The target is a thioesterase.

Target sequence: MTAFDGGQTPPTQRMDAQRGSFRFWTEEKLRNADTDQFRHVNNAAIATFFEAARMEIFAPSSVNTLMNGANLAVVRLLIEFSTELHFPGRVYVGSTVVETGNTSFKVRQGMFDCVHDNCCAVAEAICVLVRGDTKRPSTIAPELRAYLLKNDDAENFA

Starting minibinder sequence: MDGIPAEIILKVKQETVDGIVTIEIVPSAKNKKGDPIVLDIRSFLSENPDIKKEVFPADLKGN

In silico complex, binder last:
């Protein structure tokens, strides 16, 4: 079982929800180590699942090459925790890049509990491409920008 | 080095409204010259686990 499987489709209801508001999807298996004494998944683990989903956007080698050696820095993070998650289980994390600047982009994310098929948390992150040790912002290449903003909304591409 | 922080301010806002817990983190950092630099929240919290525990408490208390 993988965190992301573009070639295999999970059961129909969760896949239909996946195709709604978000373009990039990852899957996480909840672990007992992610929980507190009451088997609630802790907030730090939830933040880590959102982080992993953001990193997966850049995991394809063709996309990573477009980074031109830059790294991703998160410079603002907002998380809303609505309902508790419990071990055992799985979650789906949907991610969409909603806008880009010259060196930055905003990612909106939703976390969906597979057992209840509801949104248990949402996140918004402002990310900046930065160069190595200097931490200087790096311009988003046009092809990378096009990849990030891949959207079926014709108005965004026109 | 320009990218090495000498001053770090991490603004954390936590609210609970109608059972929804919201956590917002906004960093600012400067190098030794006083120039603004980009601080990566993930790297900072990874290196500072006590701060990470304070920012992300283990339980959702707002439900």
């Amino acid at each position: 079982m993988t965190a992301f499987d573009g070639g295999q489709t999970p059961p129909t209801q969760r896949m239909d929800a996946q195709r709604g508001s978000f373009r990039f999807w990852t899957e996480e298996k909840l672990r007992n180590a992610d929980t507190d004494q009451f088997r609630h998944v802790n907030n730090a683990a939830i933040a880590t699942f959102f982080e992993a989903a953001r990193m997966e956007i850049f995991a394809p080698s063709s996309v990573n090459t477009l980074m031109n050696g830059a790294n991703l820095a998160v410079v603002r993070l907002l998380i809303e925790f609505s309902t508790e998650l419990h071990f055992p289980g799985r979650v789906y994390v949907g991610s969409t890049v909603v806008e880009t600047g010259n060196t930055s982009f905003k990612v909106r994310q939703g976390m969906f509990d597979c057992v209840h098929d509801n949104c248990c948390a949402v996140a918004e992150a402002i990310c900046v491409l930065v160069r190595g040790d200097t931490k200087r912002p790096s311009t988003i290449a046009p092809e990378l920008r096009a990849y990030l903003l891949k959207n079926d909304d014709a108005e965004n591409f026109a | 080095m320009d990218g090495i922080p000498a001053e770090i301010i991490l603004k954390v806002k936590q609210e609970t409204v109608d059972g929804i817990v919201t956590i917002e983190i906004v960093p600012s950092a400067k190098n030794k010259k006083g120039d603004p630099i980009v601080l990566d929240i993930r790297s900072f919290l990874s290196e500072n686990p006590d701060i990470k525990k304070e920012v992300f408490p283990a339980d959702l208390k707002g439900n």

All structures and outcomes described here come from computation, and none rests on a measurement.

The first step applies p.Val26Ile to the starting binder and is predicted to be strongly deleterious. Val26, on the binder's second strand, rests against target Arg76. Isoleucine adds only one carbon, yet the variant cannot be placed reliably on the target, and the contacts do not explain why. The starting design remains the parent, the best design so far and the basis for the next swap.

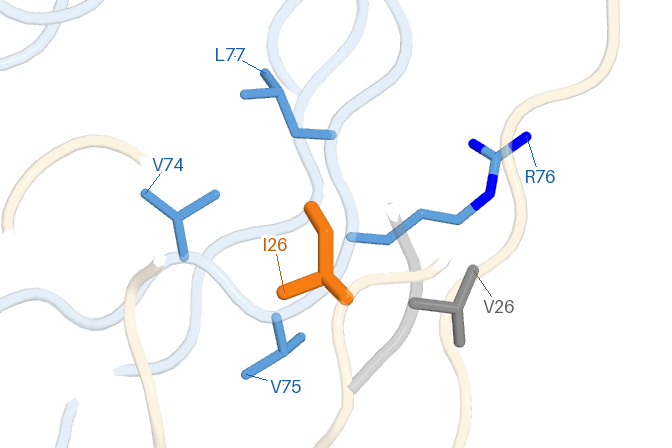
The p.Val26Ile variant laid onto the parent's pose, with the old side chain in gray, the new one in orange and target Val74, Val75, Arg76 and Leu77 in blue. Throughout, dashed lines are the polar contacts of just the one model drawn; only those that persist from model to model count as bonds in the text.

The swap p.Ile20Glu is heavily disfavored by the calculation. In the parent, Ile20 of the second strand only grazes target Glu80, Phe81 and Ser82, and with glutamate there the binder has no dependable pose. Repulsion between the new carboxylate and target Glu80 is a plausible cause. Ile20 is kept.

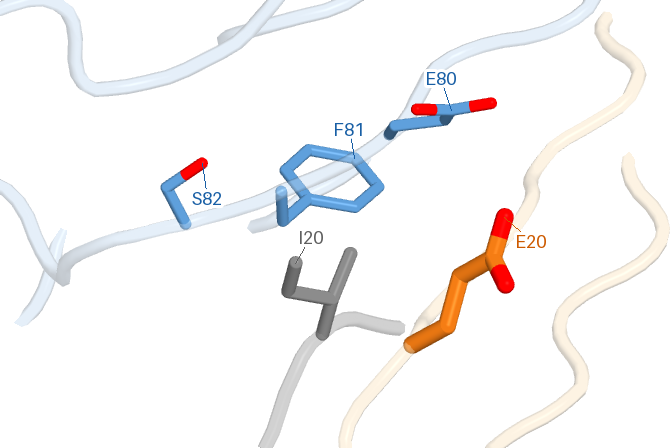
The p.Ile20Glu swap beside target Glu80, Phe81 and Ser82.

With p.Asp40Pro, the modelled interaction gets much weaker. The binder's loop residue Asp40 lies against target Ala73 and hydrogen-bonds to the backbone of target Val74. Proline preserves the Ala73 contact but has no polar side chain to make the bond, which probably accounts for part of the loss. Binder Leu60 also leaves target Glu84, and the swap is dropped.

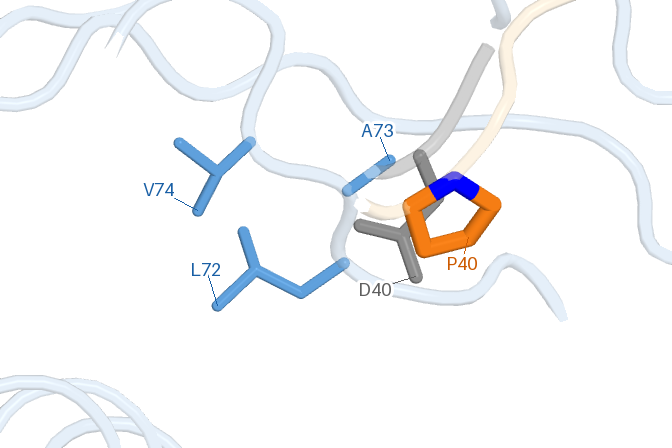
The p.Asp40Pro swap with target Leu72, Ala73 and Val74.

The pair p.Ile20Leu/p.Ile41Phe is computed to be highly unfavorable. Ile41, in the binder's first helix, shares a backbone hydrogen bond with target Val74 and fits against Val74, Val75 and Arg76, whereas Phe41 retains only the Val74 packing. Binder Val21, Thr22 and Val26 also lose their packing against target Phe81, Leu78 and Arg76, respectively. New contacts, from binder Leu20 to target Glu80 and Ser82 and from binder Lys52 to target Ala44 and Thr48, do not compensate. The ring may be too bulky for its site, but the two swaps are not separated, and neither is retained.

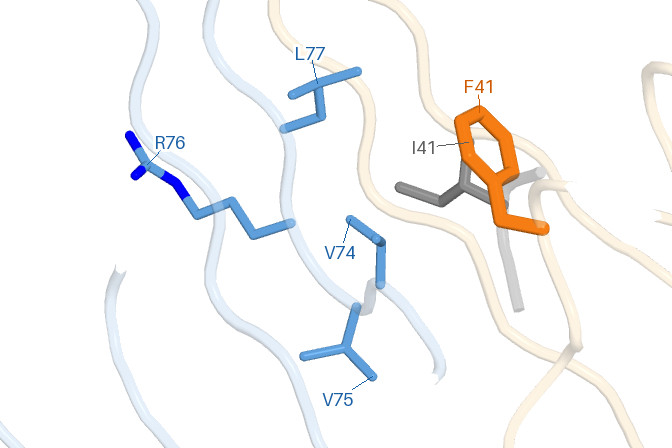
The p.Ile41Phe swap with target Val74, Val75, Arg76 and Leu77.

For p.Val26Tyr/p.Asp40Met, predicted binding is sharply reduced. No reliable complex emerges, so the new contacts are unknown. Tyrosine puts a large ring where the binder meets target Arg76, and methionine removes the carboxylate that bonds to the backbone of target Val74. Either could be responsible, and the parent stands.

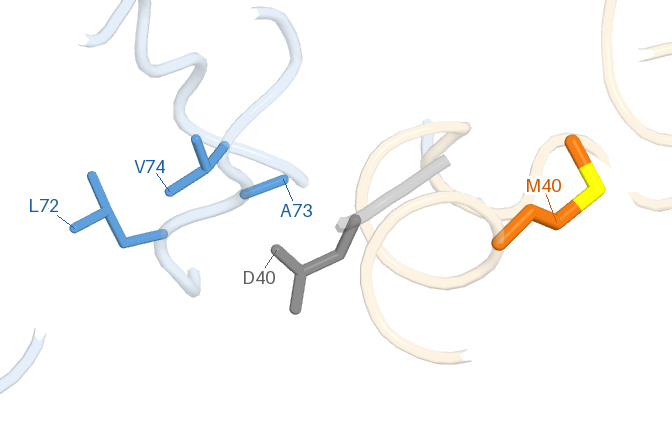
The p.Asp40Met swap superimposed on the parent's pose, near target Leu72, Ala73 and Val74.

The step p.Arg42Met is predicted to be beneficial. At this position in the binder's first helix, both arginine and methionine lie against target Glu51, so the contacts alone do not account for the gain. Arginine makes no salt bridge there, which suggests that its charge is poorly repaid and that an uncharged chain supplies the packing at less cost. The Met42 variant becomes the parent.

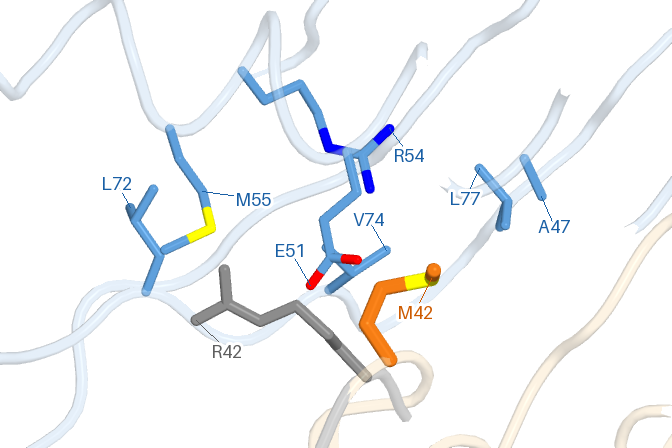
The p.Arg42Met swap among target residues including Ala47, Glu51, Arg54 and Met55.

On this parent, p.Asp59Arg is predicted to be neutral. The binder's loop residue Asp59 sits near the like charge of target Asp36. Arginine removes that pairing and touches target Asn43, while binder Met42 picks up target Ala47. These apparent gains bring no net benefit, perhaps because repulsion in a loop is easily accommodated. Asp59 stays.

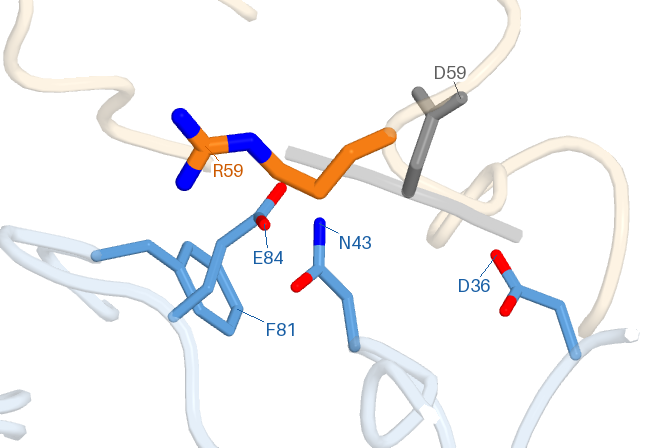
The p.Asp59Arg swap with target Asp36, Asn43, Phe81 and Glu84.

After p.Ala6Gly, predicted binding is essentially unchanged. Position 6 is on the binder's first strand, where neither residue makes lasting contact with the target. The methyl group therefore seems to contribute little to the interface, and the parent keeps its alanine.

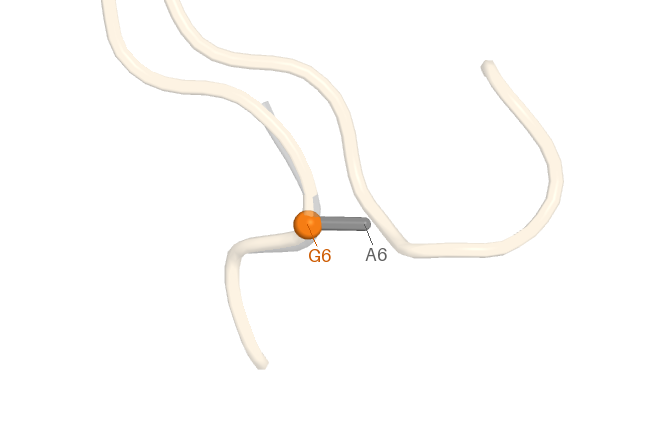
The p.Ala6Gly swap, with no target residue near enough to be drawn.

The double swap p.Ile23Phe/p.Ile25Val is disfavored by the calculation. Both binder strand positions hold their backbone hydrogen bonds, 23 with target Ile79 and 25 with target Leu77. However, Phe23 lacks the packing that Ile23 makes against target Phe81, and binder Phe56 loses touch with target Ile79 and Phe81. An extra ring may disturb this hydrophobic cluster, although an effect of the shorter Val25 cannot be excluded. Both swaps are discarded.

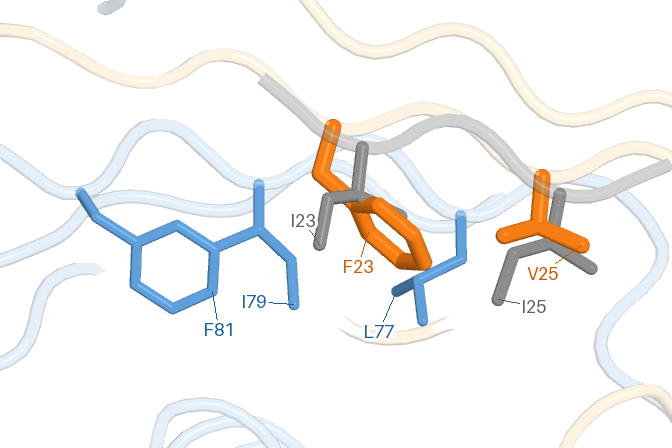
The p.Ile23Phe/p.Ile25Val swaps with target Leu77, Ile79 and Phe81.

Combining p.Val26Ile/p.Leu60Phe leaves the modelled interaction about as strong as the parent's. Binder Ile26 meets target Arg76 just as valine does, and binder loop position 60 trades target Phe81 for Asn43. The isoleucine that is so costly in the starting design is thus tolerated alongside Met42 and Phe60, so its effect appears to depend on context. The parent does not change.

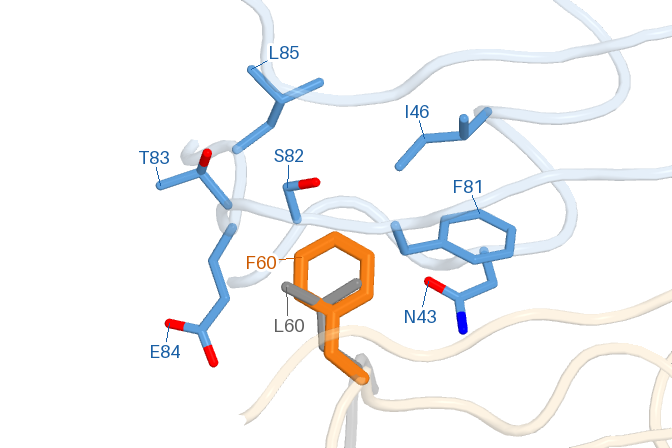
The p.Leu60Phe swap among target residues including Asn43, Ile46, Phe81 and Glu84.

The swap p.Ile41Glu is predicted to be severely deleterious. The parent's Ile41 nestles against target Val74, Val75 and Arg76, and the glutamate variant yields no trustworthy pose. Burying a carboxylate against this largely nonpolar patch would strip it of water, which is a likely reason. Ile41 is retained.

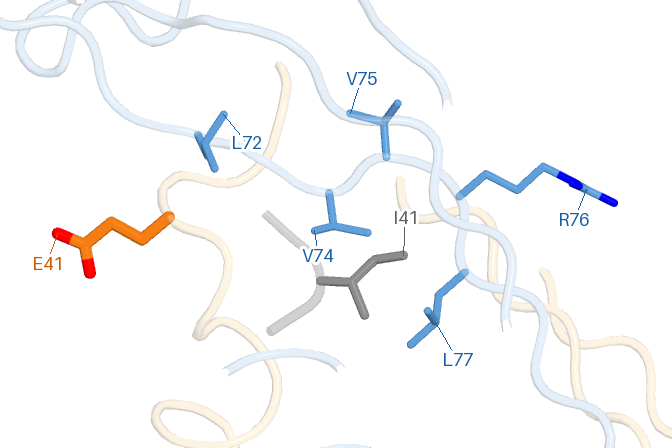
The p.Ile41Glu variant overlaid on the parent's pose, with target Leu72 and Val74 through Leu77.

The calculation is indifferent to p.Met42Glu. Binder Glu42 still lies against target Glu51, now with like charges close together, but it also forms a salt bridge with target Arg54, and the two effects may cancel. The nearby Arg54 could also explain why this position accepts a neutral or acidic side chain more readily than arginine. Met42 carries forward.

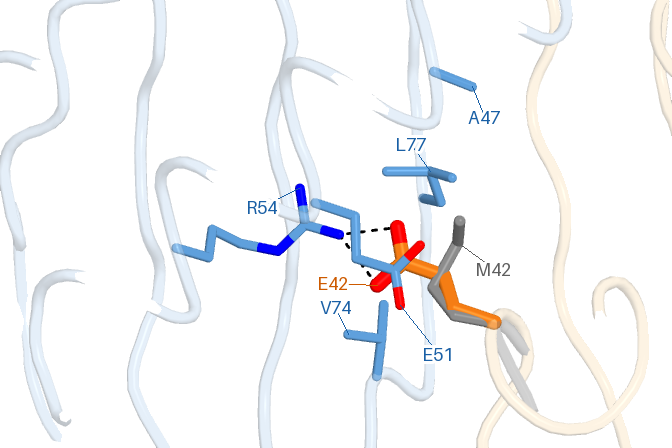
The p.Met42Glu swap with target Ala47, Glu51, Arg54, Val74 and Leu77.

The step p.Gly3Ala is computed to be neutral. Gly3, in a binder loop, only brushes target Asp133, Thr134 and Lys135, while alanine makes firmer contact with the latter two. A methyl group against this polar target loop apparently adds little, and the swap is not adopted.

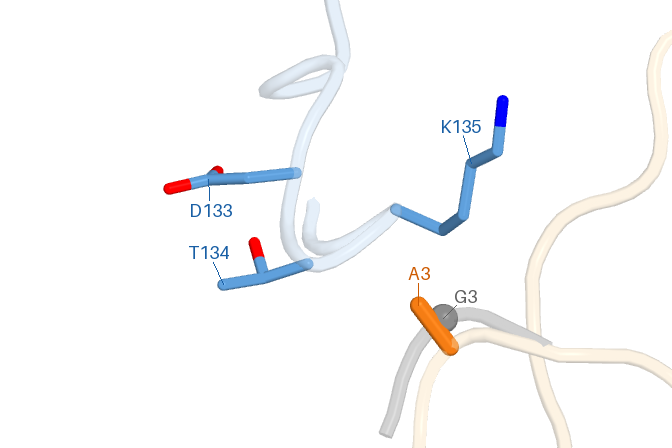
The p.Gly3Ala swap next to target Asp133, Thr134 and Lys135.

With p.Leu60Phe alone, predicted binding stays about the same. The binder's side chain moves from target Phe81 to Glu84, whereas it reaches target Asn43 when paired with Ile26. That it changes partners without consequence suggests a loosely held edge of the interface. The parent keeps Leu60.

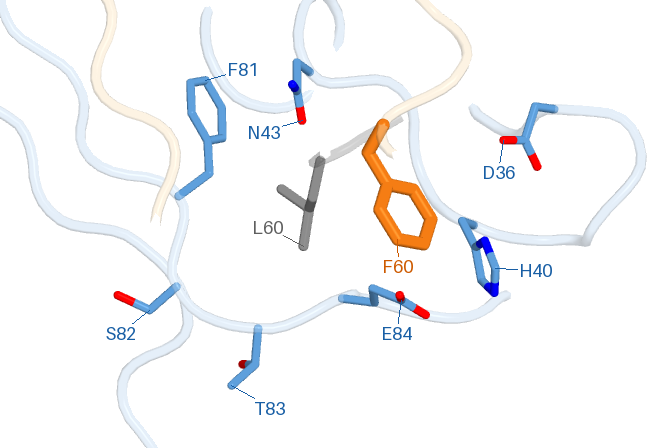
The p.Leu60Phe swap with nearby target residues, including Asn43, Phe81 and Glu84.

The pair p.Ile25Gln/p.Ile37Val is strongly disfavored by the calculation. The binder shifts, and its second strand pairs with the target in a different register. The backbone of binder residue 25 bonds to target Val75 instead of Leu77, and that of binder Ile23 to target Leu77 instead of Ile79. Binder Val21 loses its backbone bond to target Phe81, and binder Thr22 leaves target Leu78. In the binder's loop, Val37 settles against target Lys135, which Ile37 only skims. A polar residue in the pairing strand is the likelier cause of the slip, but it is not tested alone. Neither swap is kept.

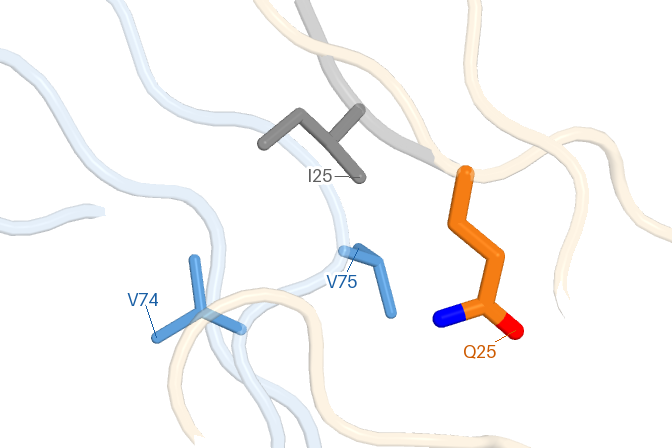
The p.Ile25Gln swap near target Val74 and Val75, with the parent laid onto the variant's pose.

Under p.Phe56Arg, the modelled interaction gets far weaker. Phe56 reaches from a binder loop to both the target helix, at Asn43, Ala44 and Ala47, and the target strand, at Ile79 and Phe81. Arginine makes only glancing contact with target Asn42 and Ala44, presumably because its charged end does not suit this mostly hydrophobic site. Added contacts from binder Ile20 to target Ser82 and binder Met42 to target Ala47 do not offset the loss, so Phe56 remains.

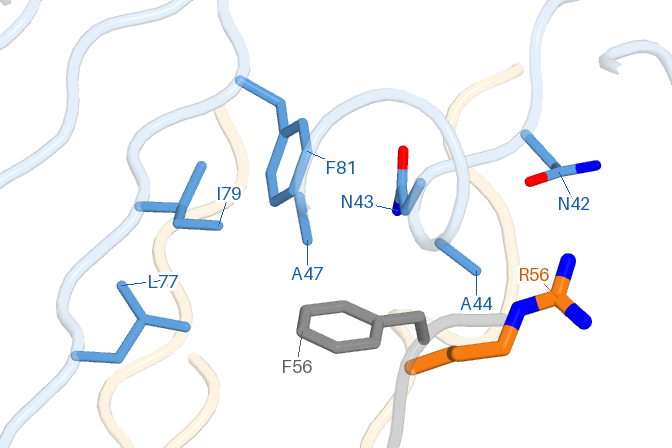
The p.Phe56Arg swap among target residues including Asn43, Ala44, Ala47, Ile79 and Phe81.

The combination p.Gly3Gln/p.Asp40Ala is computed to be very unfavorable. The variant has no well-defined position on the target. Like proline and methionine, alanine at binder position 40 cannot reproduce the side-chain hydrogen bond to target Val74, and all three variants fare badly. This pattern points to the loss of Asp40, although Gln3 may contribute. The parent is retained.

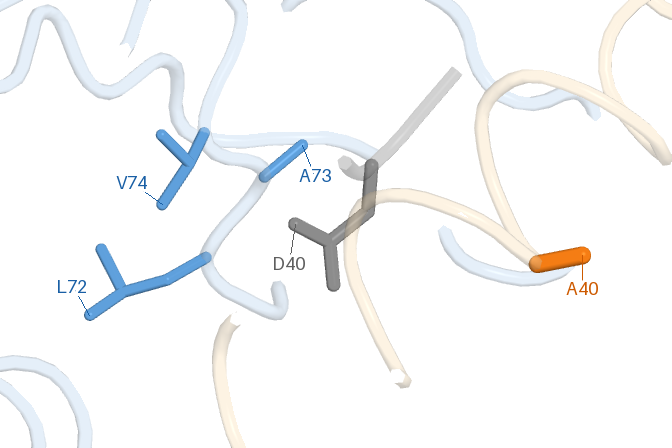
The p.Asp40Ala swap placed on the parent's pose, beside target Leu72, Ala73 and Val74.

With p.Ile23Val/p.Pro27Leu, predicted binding is improved. Binder Val23 preserves both the backbone bond to target Ile79 and the packing against target Phe81. Binder Pro27 merely rests on target Val75, whereas Leu27 forms a backbone hydrogen bond with it, plausibly because leucine has the amide hydrogen that proline lacks. Binder Asp35, Ile37 and Val38 gain contacts with target Arg136, Lys135 and Val128, respectively, while binder Thr22 loses target Leu78. Both swaps enter the parent.

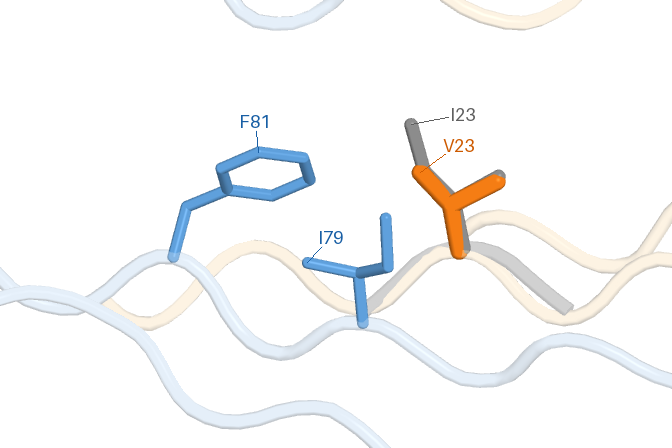
The p.Ile23Val swap with target Ile79 and Phe81.

The reversal p.Val23Ile is predicted to be neutral. Either binder residue bonds to the backbone of target Ile79 and sits against target Phe81. Since restoring isoleucine leaves the preceding gain intact, that gain can be attributed mainly to p.Pro27Leu. Val23 stays in place.

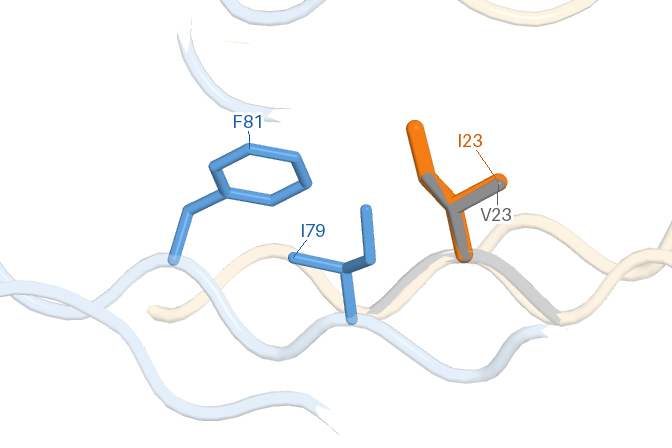
The p.Val23Ile swap with target Ile79 and Phe81.

The best design overall carries p.Ile23Val/p.Pro27Leu/p.Arg42Met. Its predicted binding is much better than that of the starting design, and its interface is modelled with confidence.

Final minibinder sequence: MDGIPAEIILKVKQETVDGIVTVEIVLSAKNKKGDPIVLDIMSFLSENPDIKKEVFPADLKGN

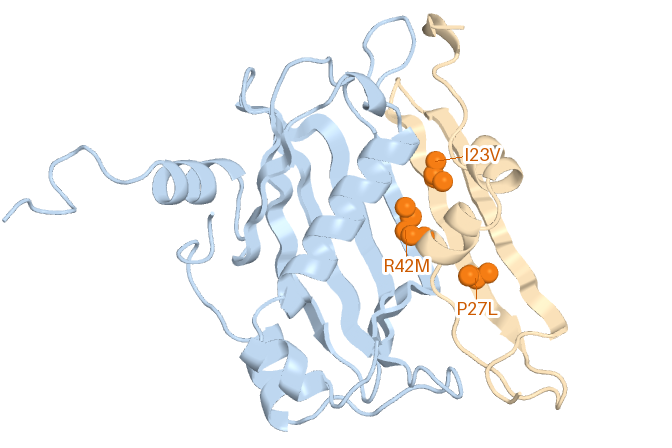
The whole final complex, with the target in pale blue, the binder in pale orange and the side chains that differ from the start as orange spheres.

Against this target, the predictions favor a binder strand that pairs in register with the target's strand, joining the backbones of binder Val21, Val23, Ile25 and Leu27 to target Phe81, Ile79, Leu77 and Val75. Valine and isoleucine serve equally at position 23, and position 27 appears to benefit from a residue that can donate a backbone hydrogen bond. Around this strand, the calculation prefers the aliphatic Ile41 against target Val74 through Leu77, the aromatic Phe56 between the target's helix and strand, and Asp40 to bond with the backbone of target Val74. Binder position 42 does well with methionine or glutamate. The final model also has salt bridges from binder Glu24 to target Arg76 and from binder Asp35 to target Arg136, although no swap tests them directly.

The predictions argue against charged replacements for binder Ile41 and Phe56, glutamate at position 20, proline at 27, arginine at 42 and removal of Asp40. Phenylalanine at 23 or 41 and glutamine at 25 are suspect, but only on the evidence of paired swaps, and valine is the safest choice at the context-dependent position 26. The single swaps at binder positions 3, 6, 59 and 60 leave predicted binding about the same, even where they add a contact.